Tuning an antibody against a bacterial toxin-antitoxin protein

The target, a cytotoxic translational repressor from a Hyphomicrobiales toxin-antitoxin system: MKQVIYLAAAIKSLRKHQSDAARIVAKITIYAETPEAMANNIKKLVGSDEMRLRVGDYRIIFTETENEIIVSRIGPRGSIYE

The starting antibody Fv, heavy and light variable domains: VH: EVQLVESGGGLIQPGGSLRLSCAASGFRFEFYDMSWVRQAPGKGLEWVSVIYIDGDTNYADSVKGRFTISRDNSKNTLYLQMSSLRAEDTAVYYCARLDFGFFRYWGQGTMVTVSS VL: DIQMTQSPFTLSASVGDRVTITCRASQSIGKSLNWYQQKPGKAPKLLIYAASYLASGVPSRFSGSESGTDFTLTISSLQPEDFATYYCQQSYSNRYTFGQGTKVEIK

Backbone model:
Amino acid sequence: MKQVIYLAAAIKSLRKHQSDAARIVAKITIYAETPEAMANNIKKLVGSDEMRLRVGDYRIIFTETENEIIVSRIGPRGSIYE
Amino acid sequence: EVQLVESGGGLIQPGGSLRLSCAASGFRFEFYDMSWVRQAPGKGLEWVSVIYIDGDTNYADSVKGRFTISRDNSKNTLYLQMSSLRAEDTAVYYCARLDFGFFRYWGQGTMVTVSS
Amino acid sequence: DIQMTQSPFTLSASVGDRVTITCRASQSIGKSLNWYQQKPGKAPKLLIYAASYLASGVPSRFSGSESGTDFTLTISSLQPEDFATYYCQQSYSNRYTFGQGTKVEIK
């Protein structure tokens, strides 16, 4: 199982969206434990090493190493790409 | 493998001081909030203190002003400085890593006994 | 602080029984509720996070649910290895409080 790291921007977003934070964190945790369970919610972003995980109206932007999932941004769909 | 190993427990008189350490390995320590949780013999779990990745801290009311949590990211070590110890501080002290809200990994604990 | 009240404090059950443990939060906490199992002489072990998601390696006979501020841990068919004390813990605030624990004894 890969270890999940939340970068500062991701932590700030989780604090801003407190009522949804537990569910968002849970889906990221499922991806770390059983990535195939989230296969339909994953996309590789064009032109980068970044991946996107979809959780309801939220998008999670992360990179993945051999041992880690590094979450750089979390936000609603309309604002995540700005 | 994630490992958390507590040390520094022992027998101490009331009013005394003791420093607990928790050696962490198998993960990048600086990216996780860390916490102490204690359990008195035959009793339930009690959260004691947390230190966040930004260095901010929080304490249970029962220990505030007497205990100080700290970390040294260069040594992958969590500390609990305990002072003005009381009989009710007698417990197994667990080091635990927070995965944004839940205690994913726990050490085996170190026993602190406060008795005359 | 957010208080977590567990019930029952102790229960006795037979192998194969359905066991239900309840945890009530003193205020709304959404899904920010986790469950732990602790066996005698051992550190606690995470069972369930975010009210209903099983941690890796936890048997499917365990489940969690919530209704308002009431959270439930269910063991659908009790096994001998499930003899333990179970704790809930809230993560809604930055001050993490545990319930008092529920000791499950096997008859």

Residues are numbered sequentially along each chain, not by an antibody scheme. Those labelled heavy or light belong to the antibody. All structures and binding effects here are computed predictions, not laboratory measurements.

The heavy chain meets the target's strand at Gln3, Val4 and Ile5, and reaches its helices at Ile11, Leu14 and Val25. The light chain lies along the helical surface from Gln18 to Glu33. Each design mutates the template, meaning the best design so far.

Q: Does glutamate in place of light Tyr53 gain or lose affinity?

A: It is predicted to lose a great deal. The tyrosine, in CDR-L2, rests against target Ala26, Lys27 and Ile30, while the mutant has no reliable placement. A charge complementary to Lys27 apparently cannot replace a broad ring over this largely nonpolar patch.

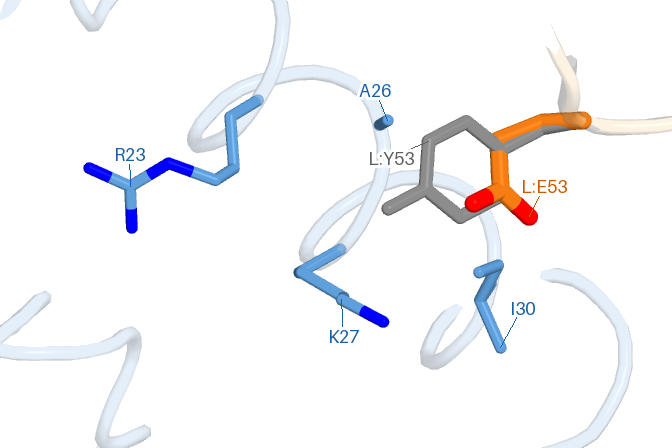
Glutamate in place of light Tyr53 near target Ala26, Lys27 and Ile30, with the old side chain gray, the new one orange and target residues blue. Each close-up shows one of several predicted models, with close polar atoms joined by dashes; the description keeps to bonds found in a majority of the models.

Q: What happens to binding with isoleucine in place of heavy Arg97?

A: Predicted binding falls sharply. This arginine, at the base of CDR-H3, hydrogen-bonds to target Gln3. Isoleucine's side chain cannot make that bond, and the model no longer settles on a complex.

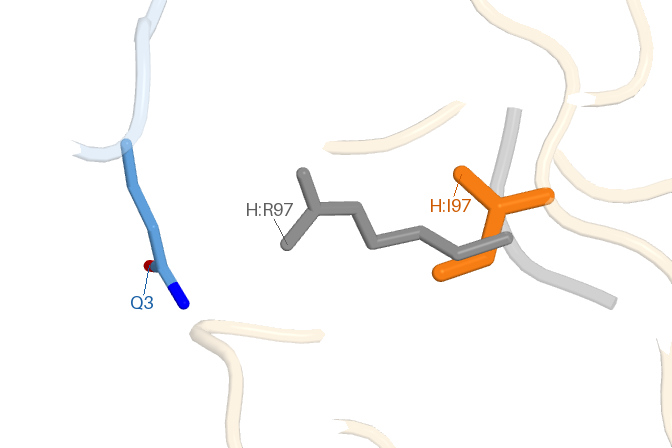
Isoleucine in place of heavy Arg97, with target Gln3.

Q: Is isoleucine in place of light Ser32 worth synthesizing for tighter binding?

A: No, it is predicted to bind far worse. The CDR-L1 serine only grazes target Ala22, and with isoleucine the docking becomes uncertain. What looks like spare room may be too tight for a branched side chain.

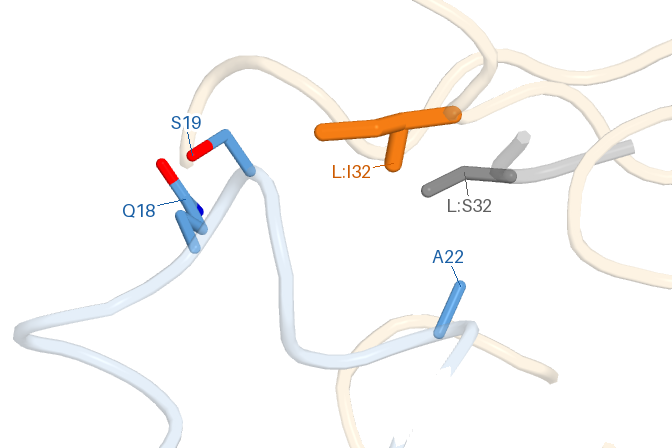
Isoleucine in place of light Ser32, with target Gln18, Ser19 and Ala22.

Q: With tryptophan in place of heavy Arg97 and leucine in place of heavy Phe102, should we expect improvement?

A: No, expect a steep decline. The template has the arginine's bond to target Gln3 and the phenylalanine's faint contact with target Val25 and Thr29. This design yields no trustworthy arrangement. Losing the arginine could suffice, but the two mutations cannot be separated.

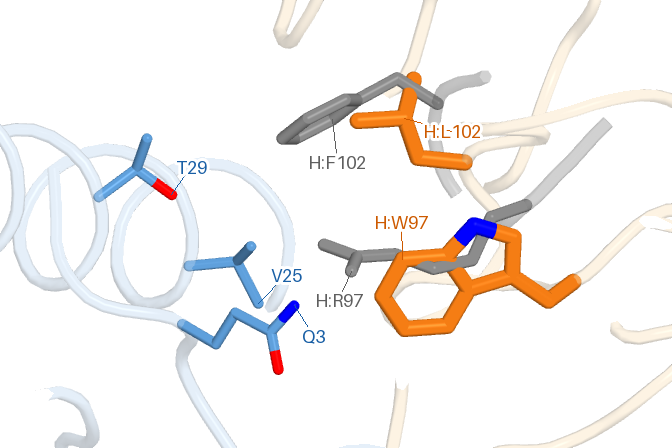
Tryptophan in place of heavy Arg97 and leucine in place of heavy Phe102, with target Gln3, Val25 and Thr29.

Q: Does threonine in place of heavy Arg97 gain or lose affinity?

A: Predicted affinity drops heavily, again without a dependable complex. Threonine can form hydrogen bonds, but is probably too short to reach target Gln3 as arginine does.

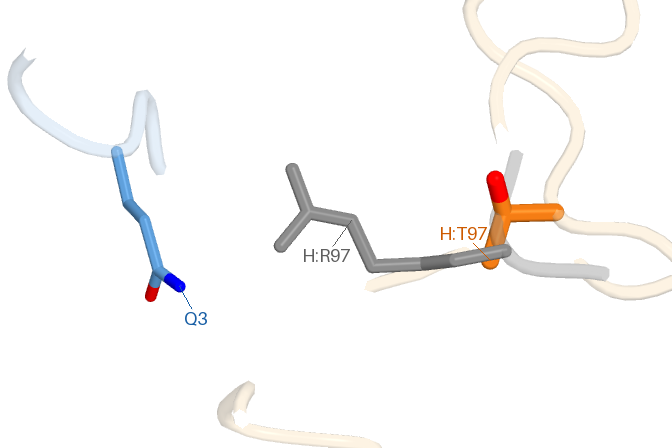
Threonine in place of heavy Arg97, with target Gln3.

Q: What happens to binding with alanine in place of light Lys31 and arginine in place of light Ala55?

A: It is expected to rise greatly, and this design becomes the template. Light Lys31 only skims target Ala22, whereas the alanine nestles against target Arg23. Light position 55 stays at the fringe of target Glu33. Elsewhere, heavy Phe102 settles onto target Thr29, and light Tyr49 gains contact with target Ile30 and a hydrogen bond to Glu33.

Removing a positive charge near Arg23 and adding one near Glu33 both make electrostatic sense, but this design cannot divide the credit.

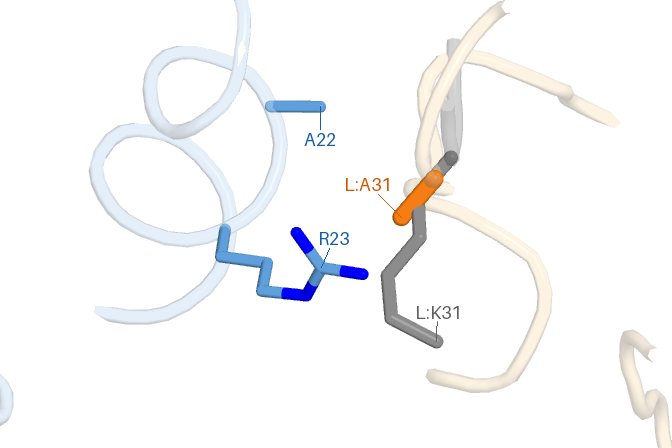
Alanine in place of light Lys31, with target Ala22 and Arg23.

Q: Is asparagine in place of heavy Arg97 worth making?

A: No, its computed binding is much weaker. Asparagine makes no lasting contact with the target. The backbone of heavy Gly26 picks up target Gln3, but heavy Tyr105 loses its bond to it, heavy Tyr32 slips off target Val4, and heavy Phe102 leaves target Thr29. Arginine's long, charged side chain seems to organize this whole region.

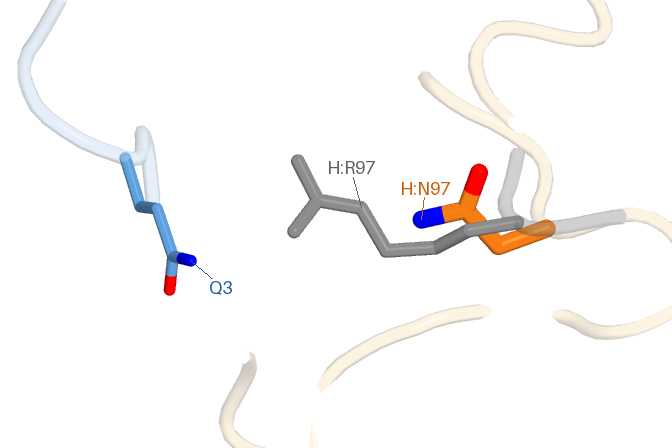
Asparagine in place of heavy Arg97, with target Gln3.

Q: With arginine in place of light Tyr53 and threonine in place of light Ser56, should we expect improvement?

A: No, expect a large decline. The arginine keeps contact with target Ile30 but gives up Ala26 and brings a positive charge close to Lys27. Threonine hydrogen-bonds to target Glu33, replacing serine's backbone bond and close fit there. The heavy chain gains a contact with target Ile5 but loses some with Gln3, Val4 and Thr29. Losing the ring is a plausible cause, given the glutamate result, though threonine may contribute.

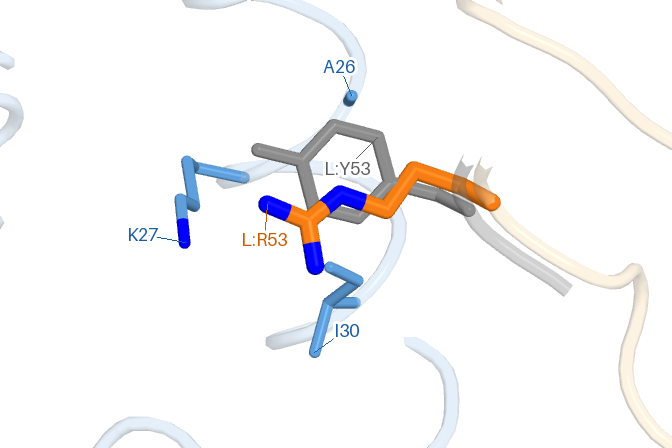
Arginine in place of light Tyr53, with target Ala26, Lys27 and Ile30.

Q: Do isoleucine in place of heavy Phe31 and serine in place of heavy Arg104 gain or lose affinity?

A: Together they are predicted to lose a lot, and the binding mode becomes unclear. In the template, the phenylalanine covers target Ile5, while the arginine lies against target Met1 and forms a salt bridge with Glu33. Serine cannot supply that charge pair, but either mutation could be responsible.

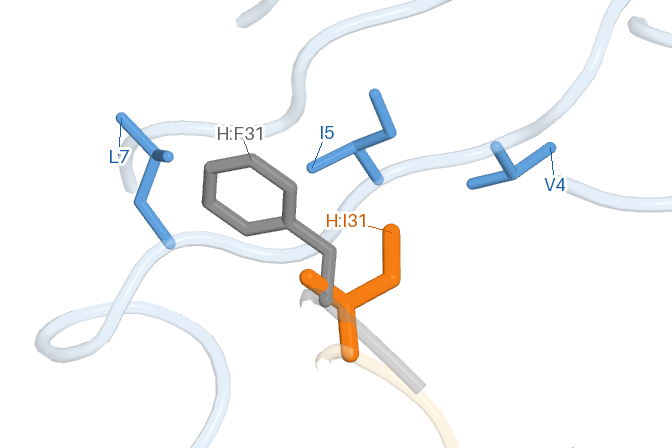
Isoleucine in place of heavy Phe31, with target Val4, Ile5 and Leu7.

Q: What happens to binding with aspartate in place of light Tyr92?

A: Modelled binding goes down. The CDR-L3 tyrosine leans on target Gln18 and hydrogen-bonds to it through the backbone. Aspartate keeps neither contact, suggesting that the ring helps hold the backbone in position. A new contact between heavy Phe100 and target Tyr6 does not compensate.

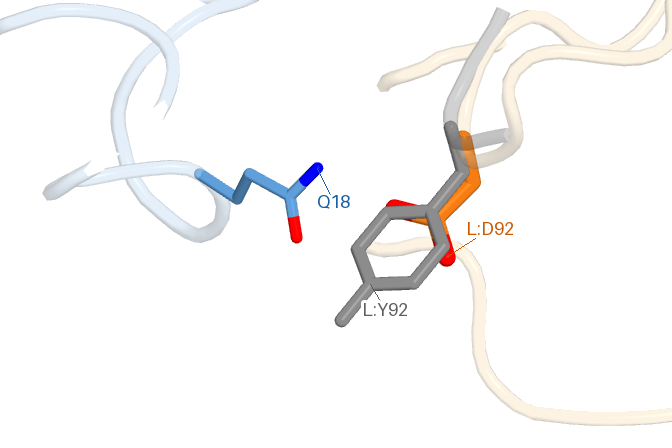
Aspartate in place of light Tyr92, with target Gln18.

Q: Is glutamine in place of light Ala50 worth synthesizing?

A: No, it is expected to bind far worse. The alanine sits directly against target Ala22, and with glutamine the model finds no convincing fit. Two alanines facing each other presumably leave little space for a long side chain.

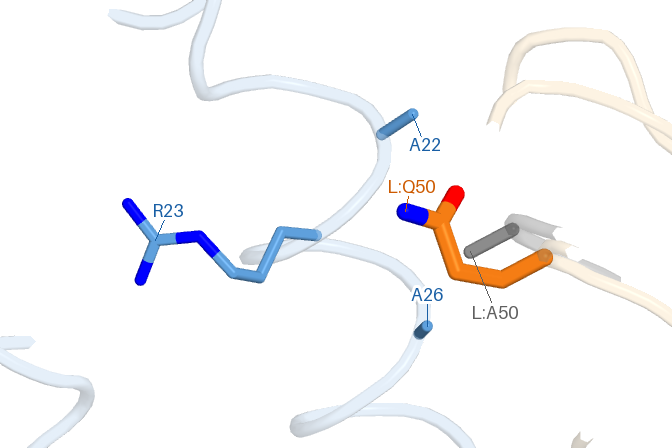
Glutamine in place of light Ala50, with target Ala22, Arg23 and Ala26.

Q: With serine in place of light Ala50, should we expect improvement?

A: No, expect no meaningful change, so the template keeps alanine. Serine preserves the contact with target Ala22 and adds a hydrogen bond to its backbone. Heavy Phe100 gains target Tyr6, but heavy Phe102 loses target Thr29 and light Tyr49 loses target Ile30. Size seems to matter more than polarity here.

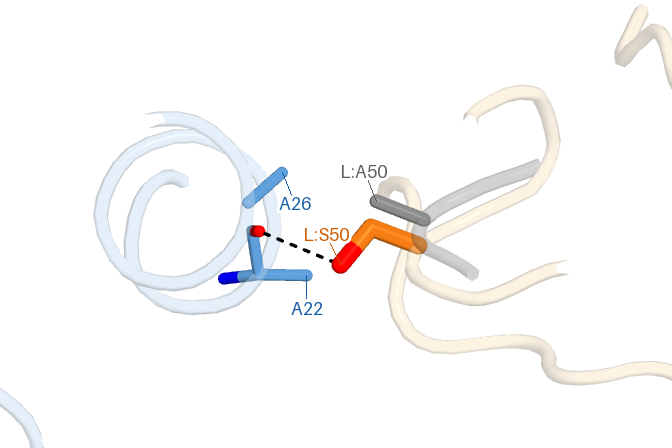
Serine in place of light Ala50, with target Ala22 and Ala26.

Q: Does asparagine in place of light Ser32 gain or lose affinity?

A: It loses substantially in the prediction. Asparagine brushes target Gln18 as well as Ala22, and light Tyr49 parts from target Ile30. These small shifts hardly explain so large a drop, but with both polar and nonpolar larger residues faring badly, crowding is a reasonable guess.

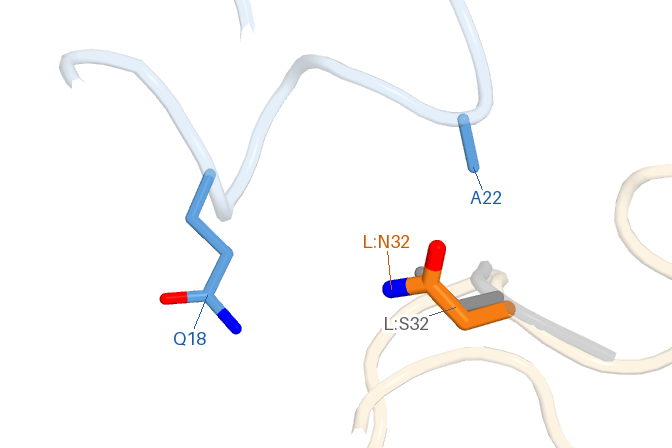
Asparagine in place of light Ser32, with target Gln18 and Ala22.

Q: What happens to binding with leucine in place of heavy Gly101?

A: It is predicted to go up, and the leucine joins the template. The CDR-H3 glycine has no persistent target contact, whereas leucine fits against target Ala22 and Val25. Covering this nonpolar helix surface apparently outweighs the contacts lost between heavy Phe100 and target Ile11 and between light Tyr49 and target Ile30.

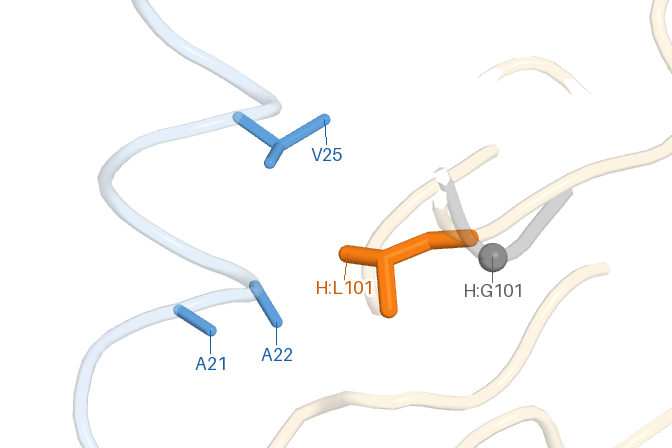
Leucine in place of heavy Gly101, with target Ala21, Ala22 and Val25.

Q: Is glutamine in place of light Arg55 worth making?

A: No, it is predicted to bind worse. Both residues only graze target Glu33, yet with glutamine, light Tyr49 loses its bond to Glu33, light Tyr53 leaves target Lys27, and heavy Phe102 leaves target Thr29. The arginine may work indirectly, through its charge or by steadying its neighbors, which suggests it shared in the earlier predicted gain.

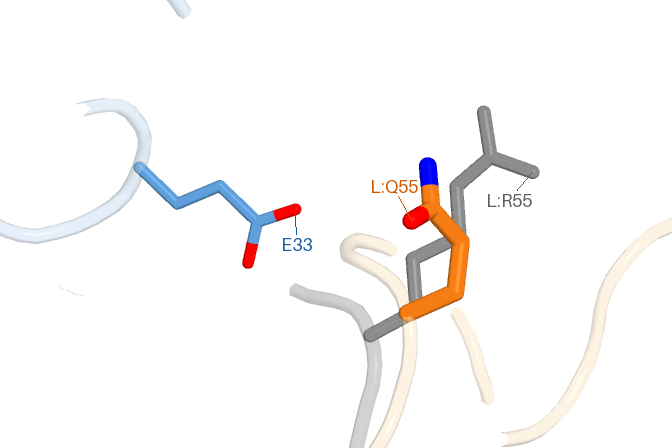
Glutamine in place of light Arg55, with target Glu33.

Q: With isoleucine in place of heavy Phe31 and alanine in place of heavy Tyr32, should we expect improvement?

A: No, expect a decline. In CDR-H1, isoleucine keeps the contact with target Ile5 and adds Gln3. Alanine merely brushes Gln3, forfeiting tyrosine's cover of target Val4 and Ile5 and its hydrogen bond to the Val4 backbone. Heavy Arg97 also releases Gln3 and heavy Ile53 leaves target Ile11, despite new contacts from heavy Arg28 and Phe100. The missing tyrosine looks the likelier cause, though neither mutation is tested alone.

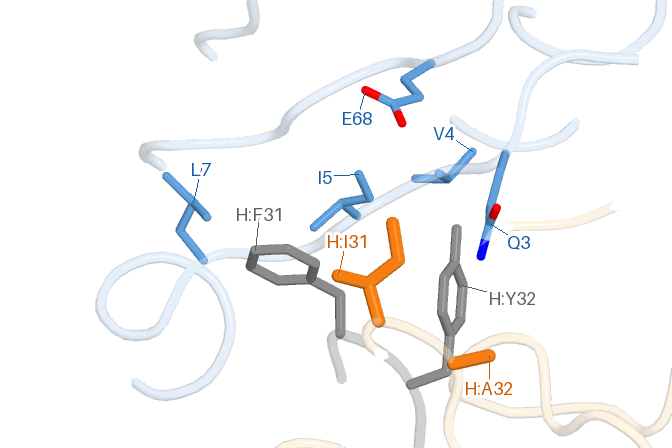
Isoleucine in place of heavy Phe31 and alanine in place of heavy Tyr32, with target Gln3, Val4, Ile5, Leu7 and Glu68.

Q: Does tryptophan in place of light Tyr92 gain or lose affinity?

A: It gains predicted affinity and is carried into the template. Tryptophan retains both the backbone hydrogen bond and the close contact with target Gln18, and extends to Ser19. Broad aromatic surface seems to suit this spot, consistent with the aspartate result.

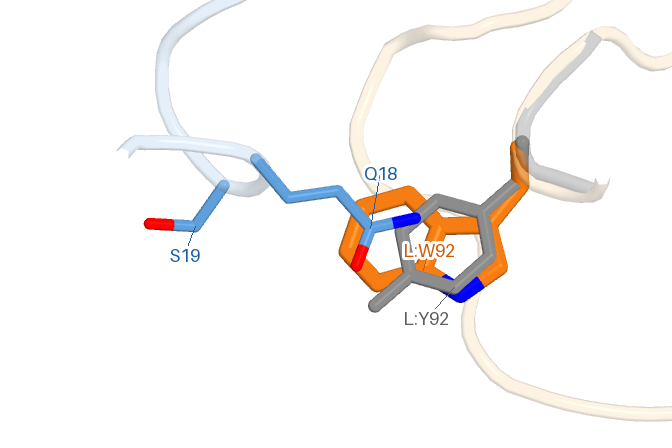
Tryptophan in place of light Tyr92, with target Gln18 and Ser19.

Q: What happens to binding with asparagine in place of heavy Tyr52?

A: It is expected to stay put, and the template keeps tyrosine. Either residue makes only glancing contact with target Arg15, so this CDR-H2 ring probably contributes little. Heavy Phe100 gains contacts with target Tyr6 and Ile11, without clear benefit.

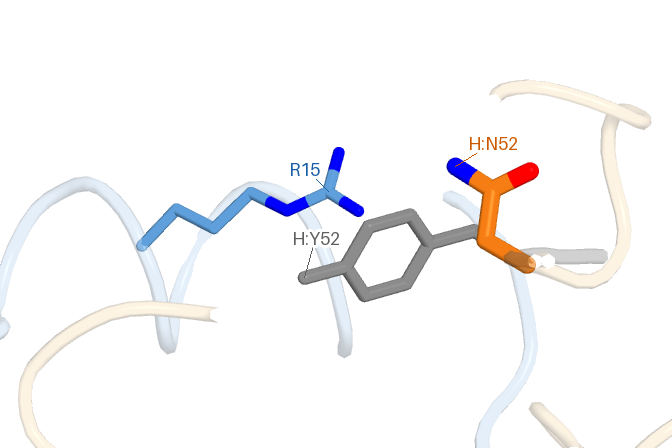
Asparagine in place of heavy Tyr52, with target Arg15.

The best design overall carries alanine in place of light Lys31, arginine in place of light Ala55, tryptophan in place of light Tyr92 and leucine in place of heavy Gly101. It is predicted to bind far better than the start, with a confidently modelled interface.

Its sequence: VH: EVQLVESGGGLIQPGGSLRLSCAASGFRFEFYDMSWVRQAPGKGLEWVSVIYIDGDTNYADSVKGRFTISRDNSKNTLYLQMSSLRAEDTAVYYCARLDFLFFRYWGQGTMVTVSS VL: DIQMTQSPFTLSASVGDRVTITCRASQSIGASLNWYQQKPGKAPKLLIYAASYLRSGVPSRFSGSESGTDFTLTISSLQPEDFATYYCQQSWSNRYTFGQGTKVEIK

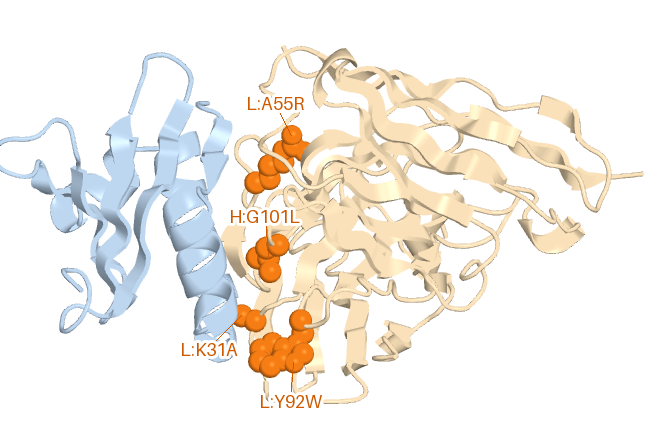
The final complex, with the target pale blue, the antibody pale orange and side chains that differ from the start as orange spheres.

What does this target want from a binder? Along its strand, the predictions favor heavy Arg97 bonding to target Gln3, backed by heavy Tyr105, with the rings of heavy Phe31 and Tyr32 over target Ile5 and Val4. On its helices they favor nonpolar and aromatic cover: heavy Phe100 and Leu101 around target Val25, light Tyr49 and Tyr53 from target Ala26 to Ile30, and light Trp92 at target Gln18 and Ser19.

The favored design also pairs charges, heavy Arg104 with target Glu33, heavy Arg28 with target Glu68 and light Glu66 with target Arg23, though none is tested alone. It has arginine at light 55 and, less certainly important, alanine at light 31.

Near target Ala22, the predictions favor small residues: serine at light 32, and alanine or serine at light 50. They argue against enlarging either, replacing heavy Arg97, or trading the rings at light 53 and 92 for charged side chains.